# Mutating an antibody Fv against a winged helix-turn-helix protein

The target is a winged helix-turn-helix domain-containing protein from Solirubrobacterales, possibly a single domain of it: MTVPTDAESPYGRPARDRTVLQALVDEPGATLEQLAAATGIAARVLAPTLWRLEEERRVVHEAHRWFATEE

The starting design is an antibody Fv: VH: EVQLVQSGAEVKKPGESLKISCKGSGYDFTSFYIGWVRQMPGKGLEWMGVINPYFGFTRYSPSFQGQVTISADKSISTAYLQWSSLKASDTAMYYCARITVVRHGGYYTRYYDVWGKGTTVTVSS VL: QSVLTQPPSASGTPGQRVTISCSGSSSNISSDDLYWYQQLPGTAPKLFIYRGDIRPSGVPDRFSGSKSGTSASLAISGLRSEDEADYYCAARGSGSFTYVFGTGTKVTVL

The predicted pose of the binder on its target:
């Protein structure tokens, strides 16, 4: 059994990015722990995901609270 | 008061290793990124890189990638800048600085709001 | 290109207005992440302007910033002897973590 690529998988990077960004739209200022609870994504996966999204200017944080940005 | 306390001046020879420190106090250390800035004698400011001290993620200027290591120990609120083998051209003042985020509606800016006093590193044979 | 170019020096007499330019690529200057830092002799830099024209608390209102196209300016009105310092513009690069300082301008009060 093969796992679909990240681009096509509901568990791949693009789907994960959308899930995280939507969770931040739904609850601005969520902590990593709150995001893990809301999304079901493990904190060890969320941390590098948030770092990459922040570099891409898609999220920002203040005192451990995360926010989606406007494009 | 919010402070970044940097380690003392260093006099070294080429080829020696060095690790200098930047201790944050008066605030929640892991809530802010720490950046490092070099200033060679008589020269301008050069951005070296940044660390998220909570997770340890880093980003380097292309000019410094592979030349230095930025790290942090959040249990003692301290960031580090490290060389495995110093060169004479590493002679400079090194500043650490805290990065804050300012939000203006849906727009965000980042700037260095608190600076250490600097660590002078002299590398000569 | 990630170079922010400033004149190496500027000067004025007490009470005059001094203007420092900062020029770079359109990606650097056209962003809303433009800053100015003051570095007094023998001290660490201090933020004086962010987002091109906003002063943080504690910065005198005689300091003002502006930008137009690929250029930005810091103006010091009512020049005082304590304003003698190096001034750096700065901007963020394409990635949110990248930062670039200008070449620096030494302001001398005559």
């Amino acid at each position: 059994m093969t796992v679909p690529t990240d681009a096509e998988s509901p568990y791949g990077r693009p789907a994960r990015d959308r899930t995280v960004l939507q969770a931040l739209v739904d609850e601005p200022g969520a902590t990593l722990e709150q995001l893990a609870a809301a999304t079901g994504i493990a904190a060890r996966v969320l941390a590098p995901t948030l770092w990459r999204l922040e570099e891409e200017r898609r999220v920002v944080h203040e005192a451990h609270r995360w926010f989606a940005t406007e494009e | 008061e919010v402070q970044l306390v940097q380690s003392g001046a260093e006099v070294k020879k080429p080829g020696e290793s060095l690790k200098i420190s930047c201790k944050g106090s008066g605030y929640d250390f892991t809530s802010f990124y720490i950046g490092w800035v070099r200033q060679m004698p008589g020269k301008g400011l050069e951005w070296m890189g940044v660390i998220n001290p909570y997770f340890g993620f880093t980003r380097y200027s292309p000019s410094f990638q592979g030349q230095v290591t930025i790290s942090a120990d959040k249990s003692i609120s301290t960031a580090y800048l490290q060389w495995s083998s110093l060169k004479a051209s590493d002679t400079a003042m090194y500043y650490c600085a805290r990065i804050t985020v300012v939000r203006h509606g849906g727009y965000y800016t980042r700037y260095y709001d608190v600076w250490g006093k600097g660590t002078t590193v002299t590398v000569s044979s | 290109q990630s170079v922010l170019t400033q004149p190496p020096s500027a000067s004025g007499t007490p009470g005059q207005r001094v203007t420092i330019s900062c020029s770079g690529s359109s990606s650097n200057i056209s962003s809303d992440d433009l800053y100015w830092y003051q570095q007094l002799p023998g001290t660490a830099p201090k933020l004086f302007i962010y987002r091109g024209d906003i002063r943080p608390s504690g910065v005198p209102d005689r300091f003002s910033g502006s930008k137009s196209g690929t250029s930005a300016s810091l103006a010091i009105s009512g020049l005082r002897s304590e304003d003698e310092a190096d001034y750096y513009c700065a901007a963020r690069g394409s990635g949110s973590f990248t930062y670039v300082f200008g070449t620096g301008t030494k302001v001398t009060v005559l």

Binder residues carry the prefix H: or L: for the heavy or light chain and are numbered sequentially along each. Unprefixed residues belong to the target. All structures and outcomes here are computed views of the interface, not laboratory findings.

## The site

Target helices present nonpolar Leu32, Ala47, Pro48 and Trp51, along with acidic Glu54 and Glu55. Strands supply Val60, His61, Glu62 and Phe67, and loops add Arg57, Ala63 and His64.

In the starting design, CDR-H2 covers the nonpolar helical patch, CDR-H1 reaches Trp51, Glu54, His61 and His64, and CDR-H3 lies against the strands. The light chain meets Trp51, Glu54, Glu55 and Arg57. Each trial mutates the template, the best design so far, and is compared with it.

## Trial 1: L:F97H

L:F97H, in CDR-L3, is predicted to strengthen binding. L:Phe97 packs against Trp51, Glu54 and Glu55, but its ring has no polar atom to offer the carboxylates. Histidine keeps that packing and hydrogen-bonds to both glutamates, while its backbone also bonds to Glu55. A flat, polar ring seems well suited to this boundary between aromatic and acidic surface. The mutation enters the template.

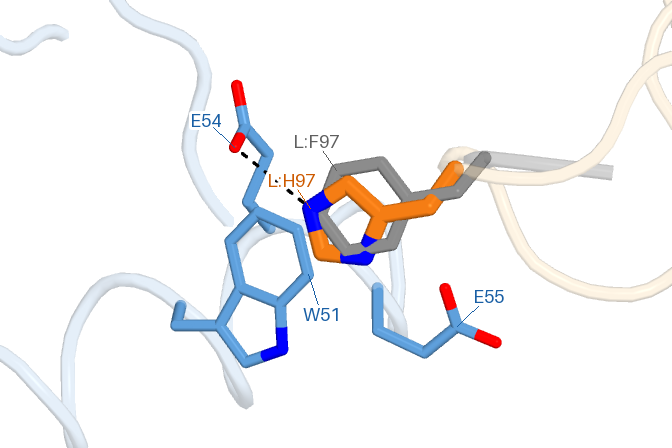
L:F97H beside Trp51, Glu54 and Glu55, with the old side chain gray, the new one orange and target residues blue. Throughout, dashed lines are the polar contacts of just the one model drawn; the text goes by what most predictions agree on, which may be fewer bonds.

## Trial 2: H:Y54Q/R110Y

With H:Y54Q/R110Y, the modelled interaction gets stronger. In CDR-H2, H:Gln54 hydrogen-bonds to His64, where the tyrosine only packed. In CDR-H3, H:Arg110 forms a salt bridge with Glu54 in the starting design but hardly reaches it in the template. Its replacement hydrogen-bonds to Glu54 and rests on Val60, a use for both the hydroxyl and the ring of tyrosine. Either mutation could account for the gain, and both are carried forward.

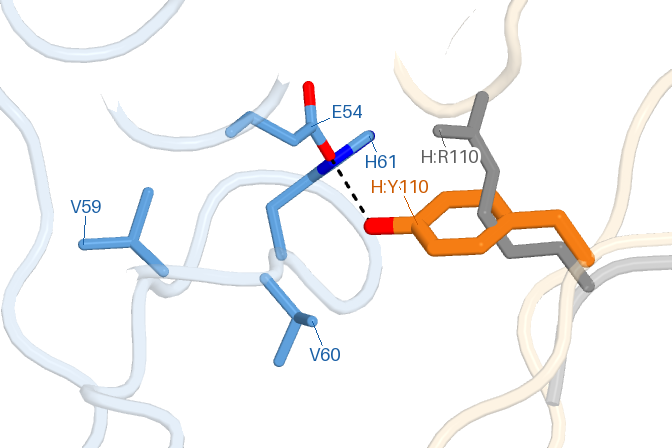
H:R110Y with Glu54, Val59, Val60 and His61.

## Trial 3: H:T109H

H:T109H is predicted to be neutral. Although it lies in CDR-H3, neither the threonine nor the larger histidine makes lasting contact with the target, which probably explains the indifference. The template keeps threonine.

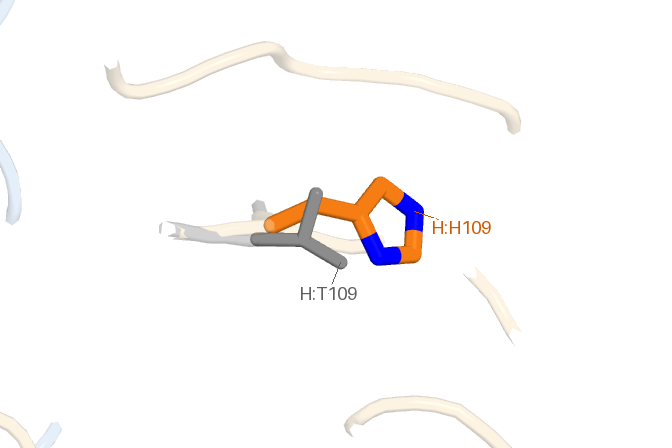
H:T109H, with no target residue near enough to draw.

## Trial 4: H:Y111I

The H:Y111I variant ranks about level with the template. Neither side chain at this CDR-H3 position engages the target steadily. Nearby, H:Val101 gains packing on Glu62, and H:Tyr110 packs on Glu54 and bonds to the His61 backbone. These additions bring no clear advantage, and the mutation is not adopted here.

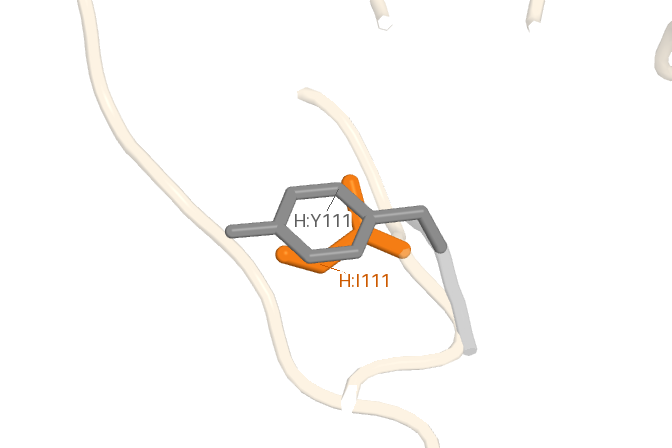
H:Y111I, with the old binder laid onto the new pose and no target residue near enough to draw.

## Trial 5: H:F32S

H:F32S leaves predicted binding essentially unchanged. This CDR-H1 position has no persistent target contact with either residue. H:Ser31 trades its hydrogen bond to His64 for packing, H:Tyr33 gains a hydrogen bond to His61, and H:Tyr108 picks up Phe67. The large ring appears dispensable, but the template stays as it is.

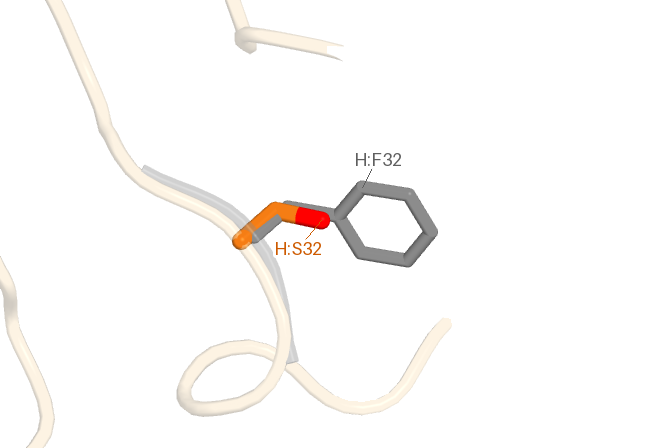
H:F32S, with no target residue within drawing range.

## Trial 6: L:S96L/H97R

L:S96L/H97R is a far poorer predicted binder. L:Ser96 holds CDR-L3 against the helix through hydrogen bonds to the backbones of Glu54 and Glu55, and packs on Glu55 and Arg57. Leucine merely grazes Glu55. L:Arg97 forms a salt bridge with Glu54 and bonds to the Trp51 backbone, but lacks the histidine's hydrogen bonds to Glu55. A new charge pair apparently cannot replace this close polar fit, although the two mutations' shares are unknown. Both are discarded.

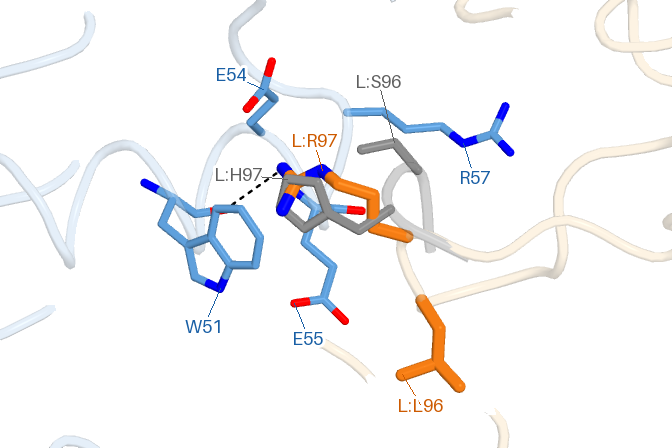
L:S96L/H97R with Trp51, Glu54, Glu55 and Arg57.

## Trial 7: L:G95E

L:G95E is predicted to weaken binding. L:Gly95 only brushes Glu55 and Arg57. Glutamate packs against Glu55, bringing like charges together, and L:His97 loses its hydrogen bonds to that residue. Repulsion is a plausible cause of the decline, and glycine stays.

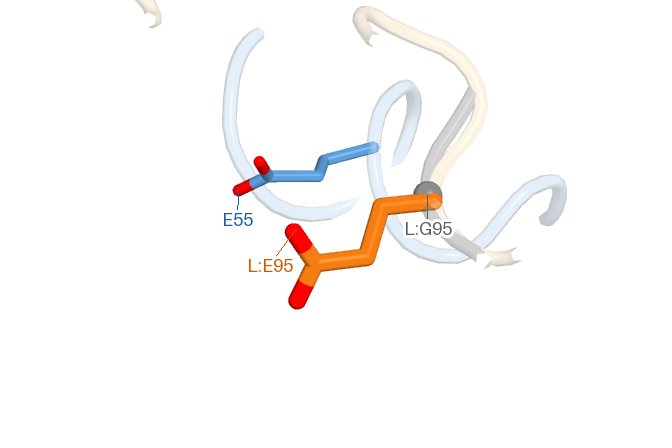
L:G95E next to Glu55.

## Trial 8: H:F32S/Y108R/Y111I

H:F32S/Y108R/Y111I is a better predicted binder. H:Tyr108 packs on Val60. Arginine keeps that contact, adds Phe67 and forms a salt bridge with Glu62, so its long chain and charged tip both find partners on the strands.

H:Ser32 and H:Ile111 still make no steady target contact. Several shifts from their single trials recur, including the bond from H:Tyr33 to His61 and the loss of the bond from H:Ser31 to His64. Since each was neutral alone, the arginine is the likeliest source of the gain, though it is not tested separately. All three mutations join the template.

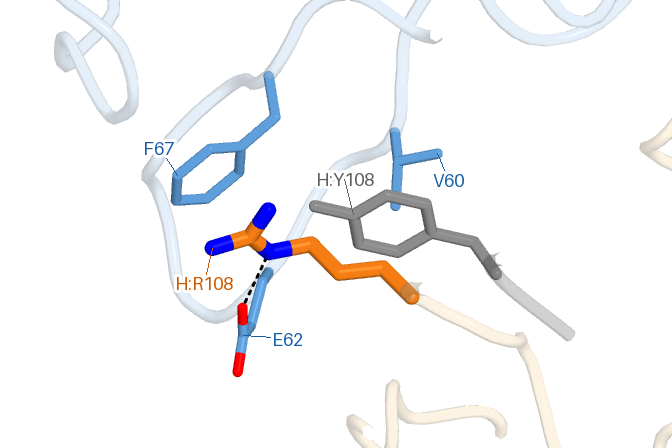
H:Y108R with Val60, Glu62 and Phe67.

## Trial 9: H:T30N/N52L

H:T30N/N52L ranks far worse. H:Thr30 in CDR-H1 hydrogen-bonds to His64, which asparagine scarcely touches. In CDR-H2, H:Asn52 packs on Trp51. Leucine keeps this contact and extends to His61, but H:Tyr33 loses its packing on Glu54. The missing hydrogen bond, a disturbed tyrosine or both may be responsible. Neither mutation is kept.

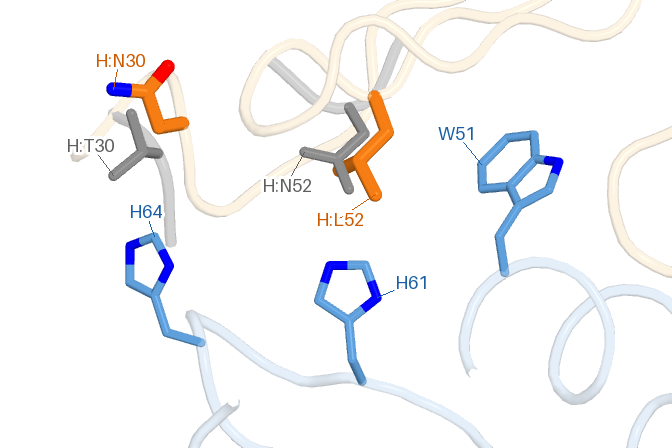
H:T30N/N52L with Trp51, His61 and His64.

## Trial 10: H:F57L/R59Q and L:S96F

The modelled interaction gets weaker with H:F57L/R59Q and L:S96F. Leucine covers Ala47, Pro48 and Trp51 as H:Phe57 does, but glutamine gives up the salt bridge from H:Arg59 to Glu55. L:Phe96 packs on Glu54, Glu55 and Arg57 and retains the backbone bonds to Glu55, while losing the serine's bond to the Glu54 backbone. Added packing seems a poor exchange for polar contacts at these glutamates, though no single mutation can be blamed. The template is unchanged.

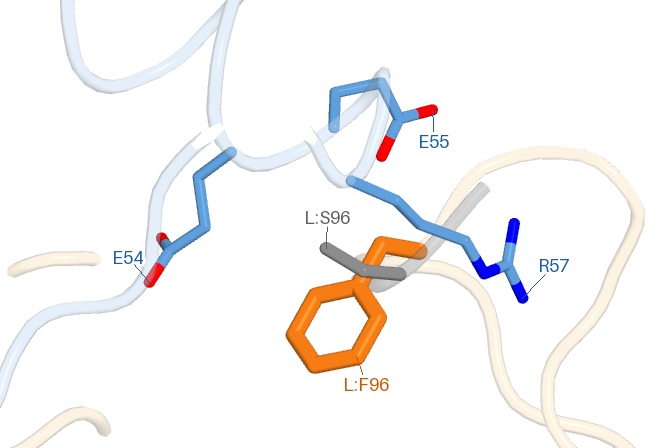
L:S96F with Glu54, Glu55 and Arg57.

## Trial 11: H:S31N/N52L

H:S31N/N52L is predicted to be strongly deleterious. H:Ser31 packs on Ala63 and shares a backbone hydrogen bond with it. Asparagine loses that bond and gains one to His64, while H:Asp28 loses its own bond to His64. H:Leu52 again reaches His61, and H:Tyr33 loses both its packing on Glu54 and its bond to His61.

Leucine at H:52 thus accompanies a large decline and a disturbed H:Tyr33 with two different partner mutations. This suggests that it crowds the site, without isolating the effect. The pair is dropped.

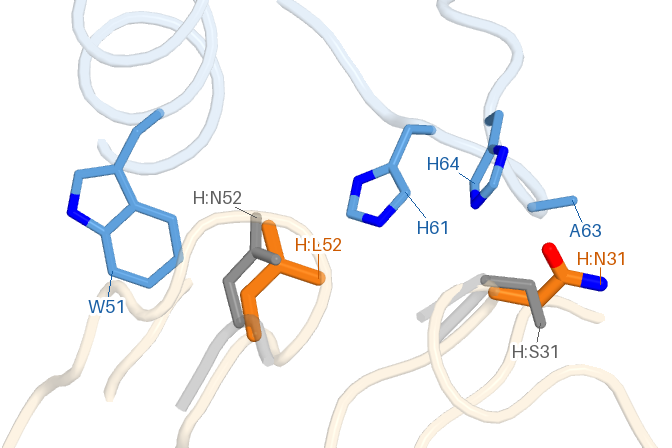
H:S31N/N52L with Trp51, His61, Ala63 and His64.

## Trial 12: H:Q54S/R59S and L:H97R

The design carrying H:Q54S/R59S and L:H97R ranks worse. The short serines appear unable to span the gaps: H:54 loses its hydrogen bond to His64, and H:59 its salt bridge to Glu55. L:Arg97 now forms salt bridges with both Glu54 and Glu55, yet the combination still falls behind. Whether this arginine softens the loss or adds to it is unresolved, and none of the mutations is retained.

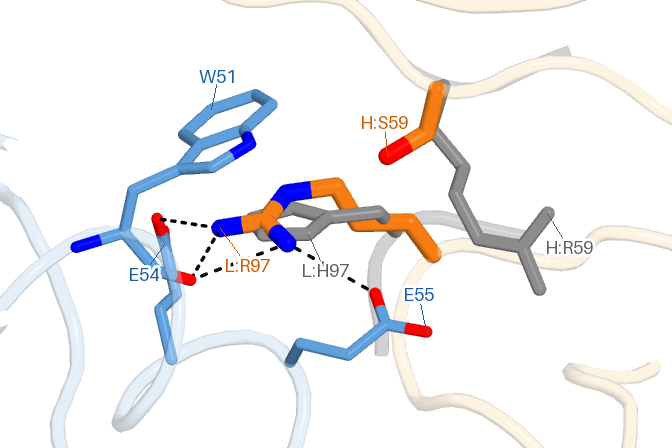
H:R59S and L:H97R with Trp51, Glu54 and Glu55.

## Trial 13: H:F57Y

H:F57Y makes no appreciable difference to predicted binding. Tyrosine lies on Ala47, Pro48 and Trp51 just as phenylalanine does, and its hydroxyl finds no target partner. The shared ring presumably does the work on this nonpolar patch. Phenylalanine remains.

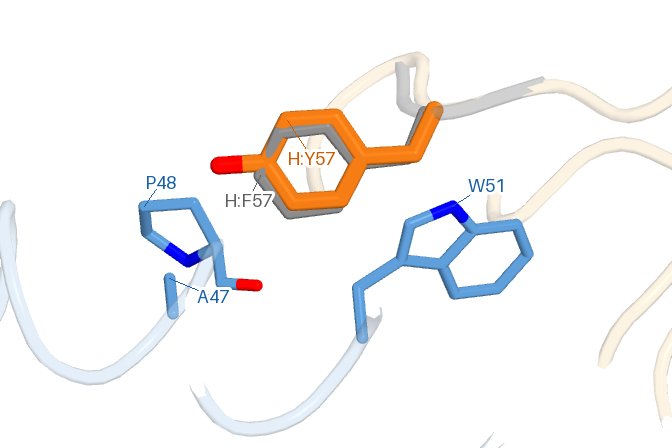
H:F57Y against Ala47, Pro48 and Trp51.

## Trial 14: L:G95S

L:G95S is predicted to be neutral. Unlike glycine, serine packs on Glu55 and hydrogen-bonds to it, but L:His97 loses its bonds to the same residue, so one contact may simply offset another. The histidine also lost those bonds with L:G95E, which points to the added charge or bulk as the cause of that earlier decline. The template keeps glycine.

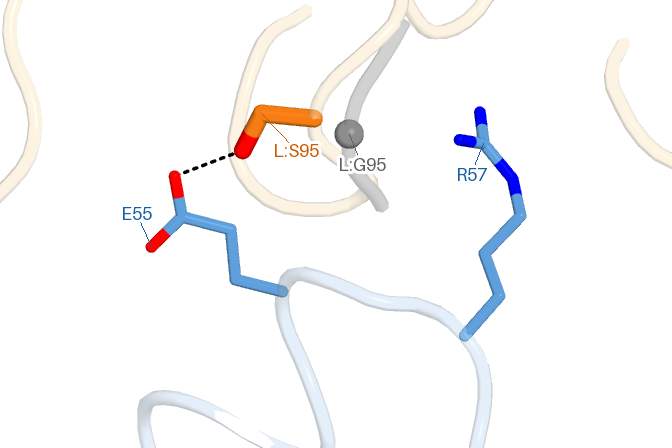
L:G95S with Glu55 and Arg57.

## Trial 15: H:T30Q and L:S96K

Together, H:T30Q and L:S96K are predicted to weaken binding sharply. Glutamine, like asparagine before it, fails to keep the hydrogen bond from H:Thr30 to His64. L:Lys96 preserves the backbone bonds to Glu55 but loses the bond to the Glu54 backbone and brings a positive charge close to Arg57. Both positions lose a bond made by a small hydroxyl-bearing residue, and repulsion may add to the cost. Neither mutation is carried forward.

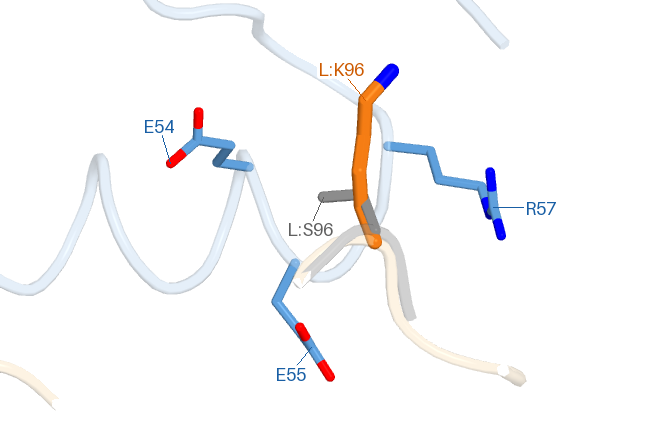
L:S96K with Glu54, Glu55 and Arg57.

## Trial 16: H:Y33F/F57M/V101Y

H:Y33F/F57M/V101Y is a much poorer predicted binder. H:Phe33 still packs on Trp51, Glu54 and His61, but without the hydroxyl it makes no hydrogen bond to the latter two. H:Met57 loses contact with Ala47. H:Tyr101 touches Val60 and Glu62 as valine does, while H:Arg108 loses its packing and its salt bridge, possibly displaced by the larger ring. Any of these losses could contribute, and the template is retained.

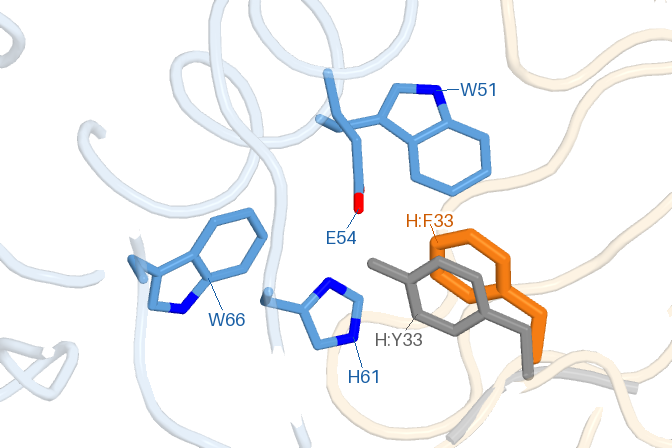
H:Y33F with Trp51, Glu54, His61 and Trp66.

## The final design

The best design is that of trial 8, carrying H:F32S/Y54Q/Y108R/R110Y/Y111I and L:F97H. It is a far better predicted binder than the start, and its interface is modelled with confidence.

Final sequence: VH: EVQLVQSGAEVKKPGESLKISCKGSGYDFTSSYIGWVRQMPGKGLEWMGVINPQFGFTRYSPSFQGQVTISADKSISTAYLQWSSLKASDTAMYYCARITVVRHGGYRTYIYDVWGKGTTVTVSS VL: QSVLTQPPSASGTPGQRVTISCSGSSSNISSDDLYWYQQLPGTAPKLFIYRGDIRPSGVPDRFSGSKSGTSASLAISGLRSEDEADYYCAARGSGSHTYVFGTGTKVTVL

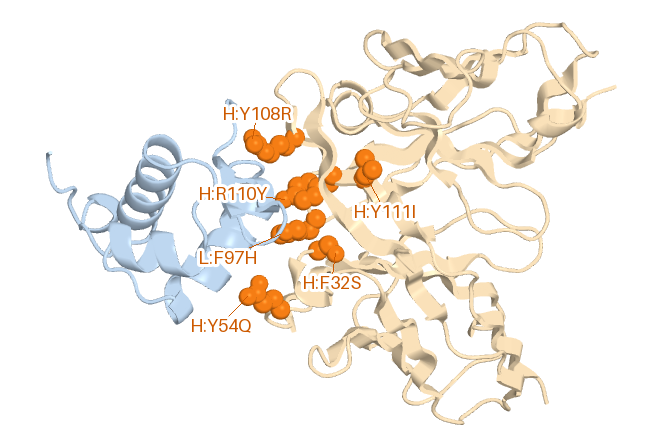
The final complex, with the target pale blue, the binder pale orange and side chains that differ from the start as orange spheres.

## What this target wants from a binder

The predictions favor rings that both pack and hydrogen-bond around Glu54: histidine at L:97, the one improvement shown in isolation, and tyrosine at H:33 and H:110. The nonpolar helical patch is covered by H:Phe55 and by phenylalanine or tyrosine at H:57. In the best model, charges meet their opposites, with H:Arg59 at Glu55, H:Arg103 and H:Arg108 at Glu62, and L:Asp33 at Arg57.

Compact polar residues are favored at H:Thr30, H:Ser31, H:Asn52 and L:Ser96, as is a glutamine at H:54 that reaches His64, though this evidence comes from combined mutations. Positions H:32, H:109 and H:111 tolerate the substitutions tried.

The predictions argue against an acid at L:95. More tentatively, they disfavor bulky residues at L:96, leucine at H:52, a large ring at H:101, and loss of the H:Tyr33 hydroxyl or the H:Arg59 charge. Extra packing is not expected to pay when it costs the hydrogen bonds and salt bridges already in place.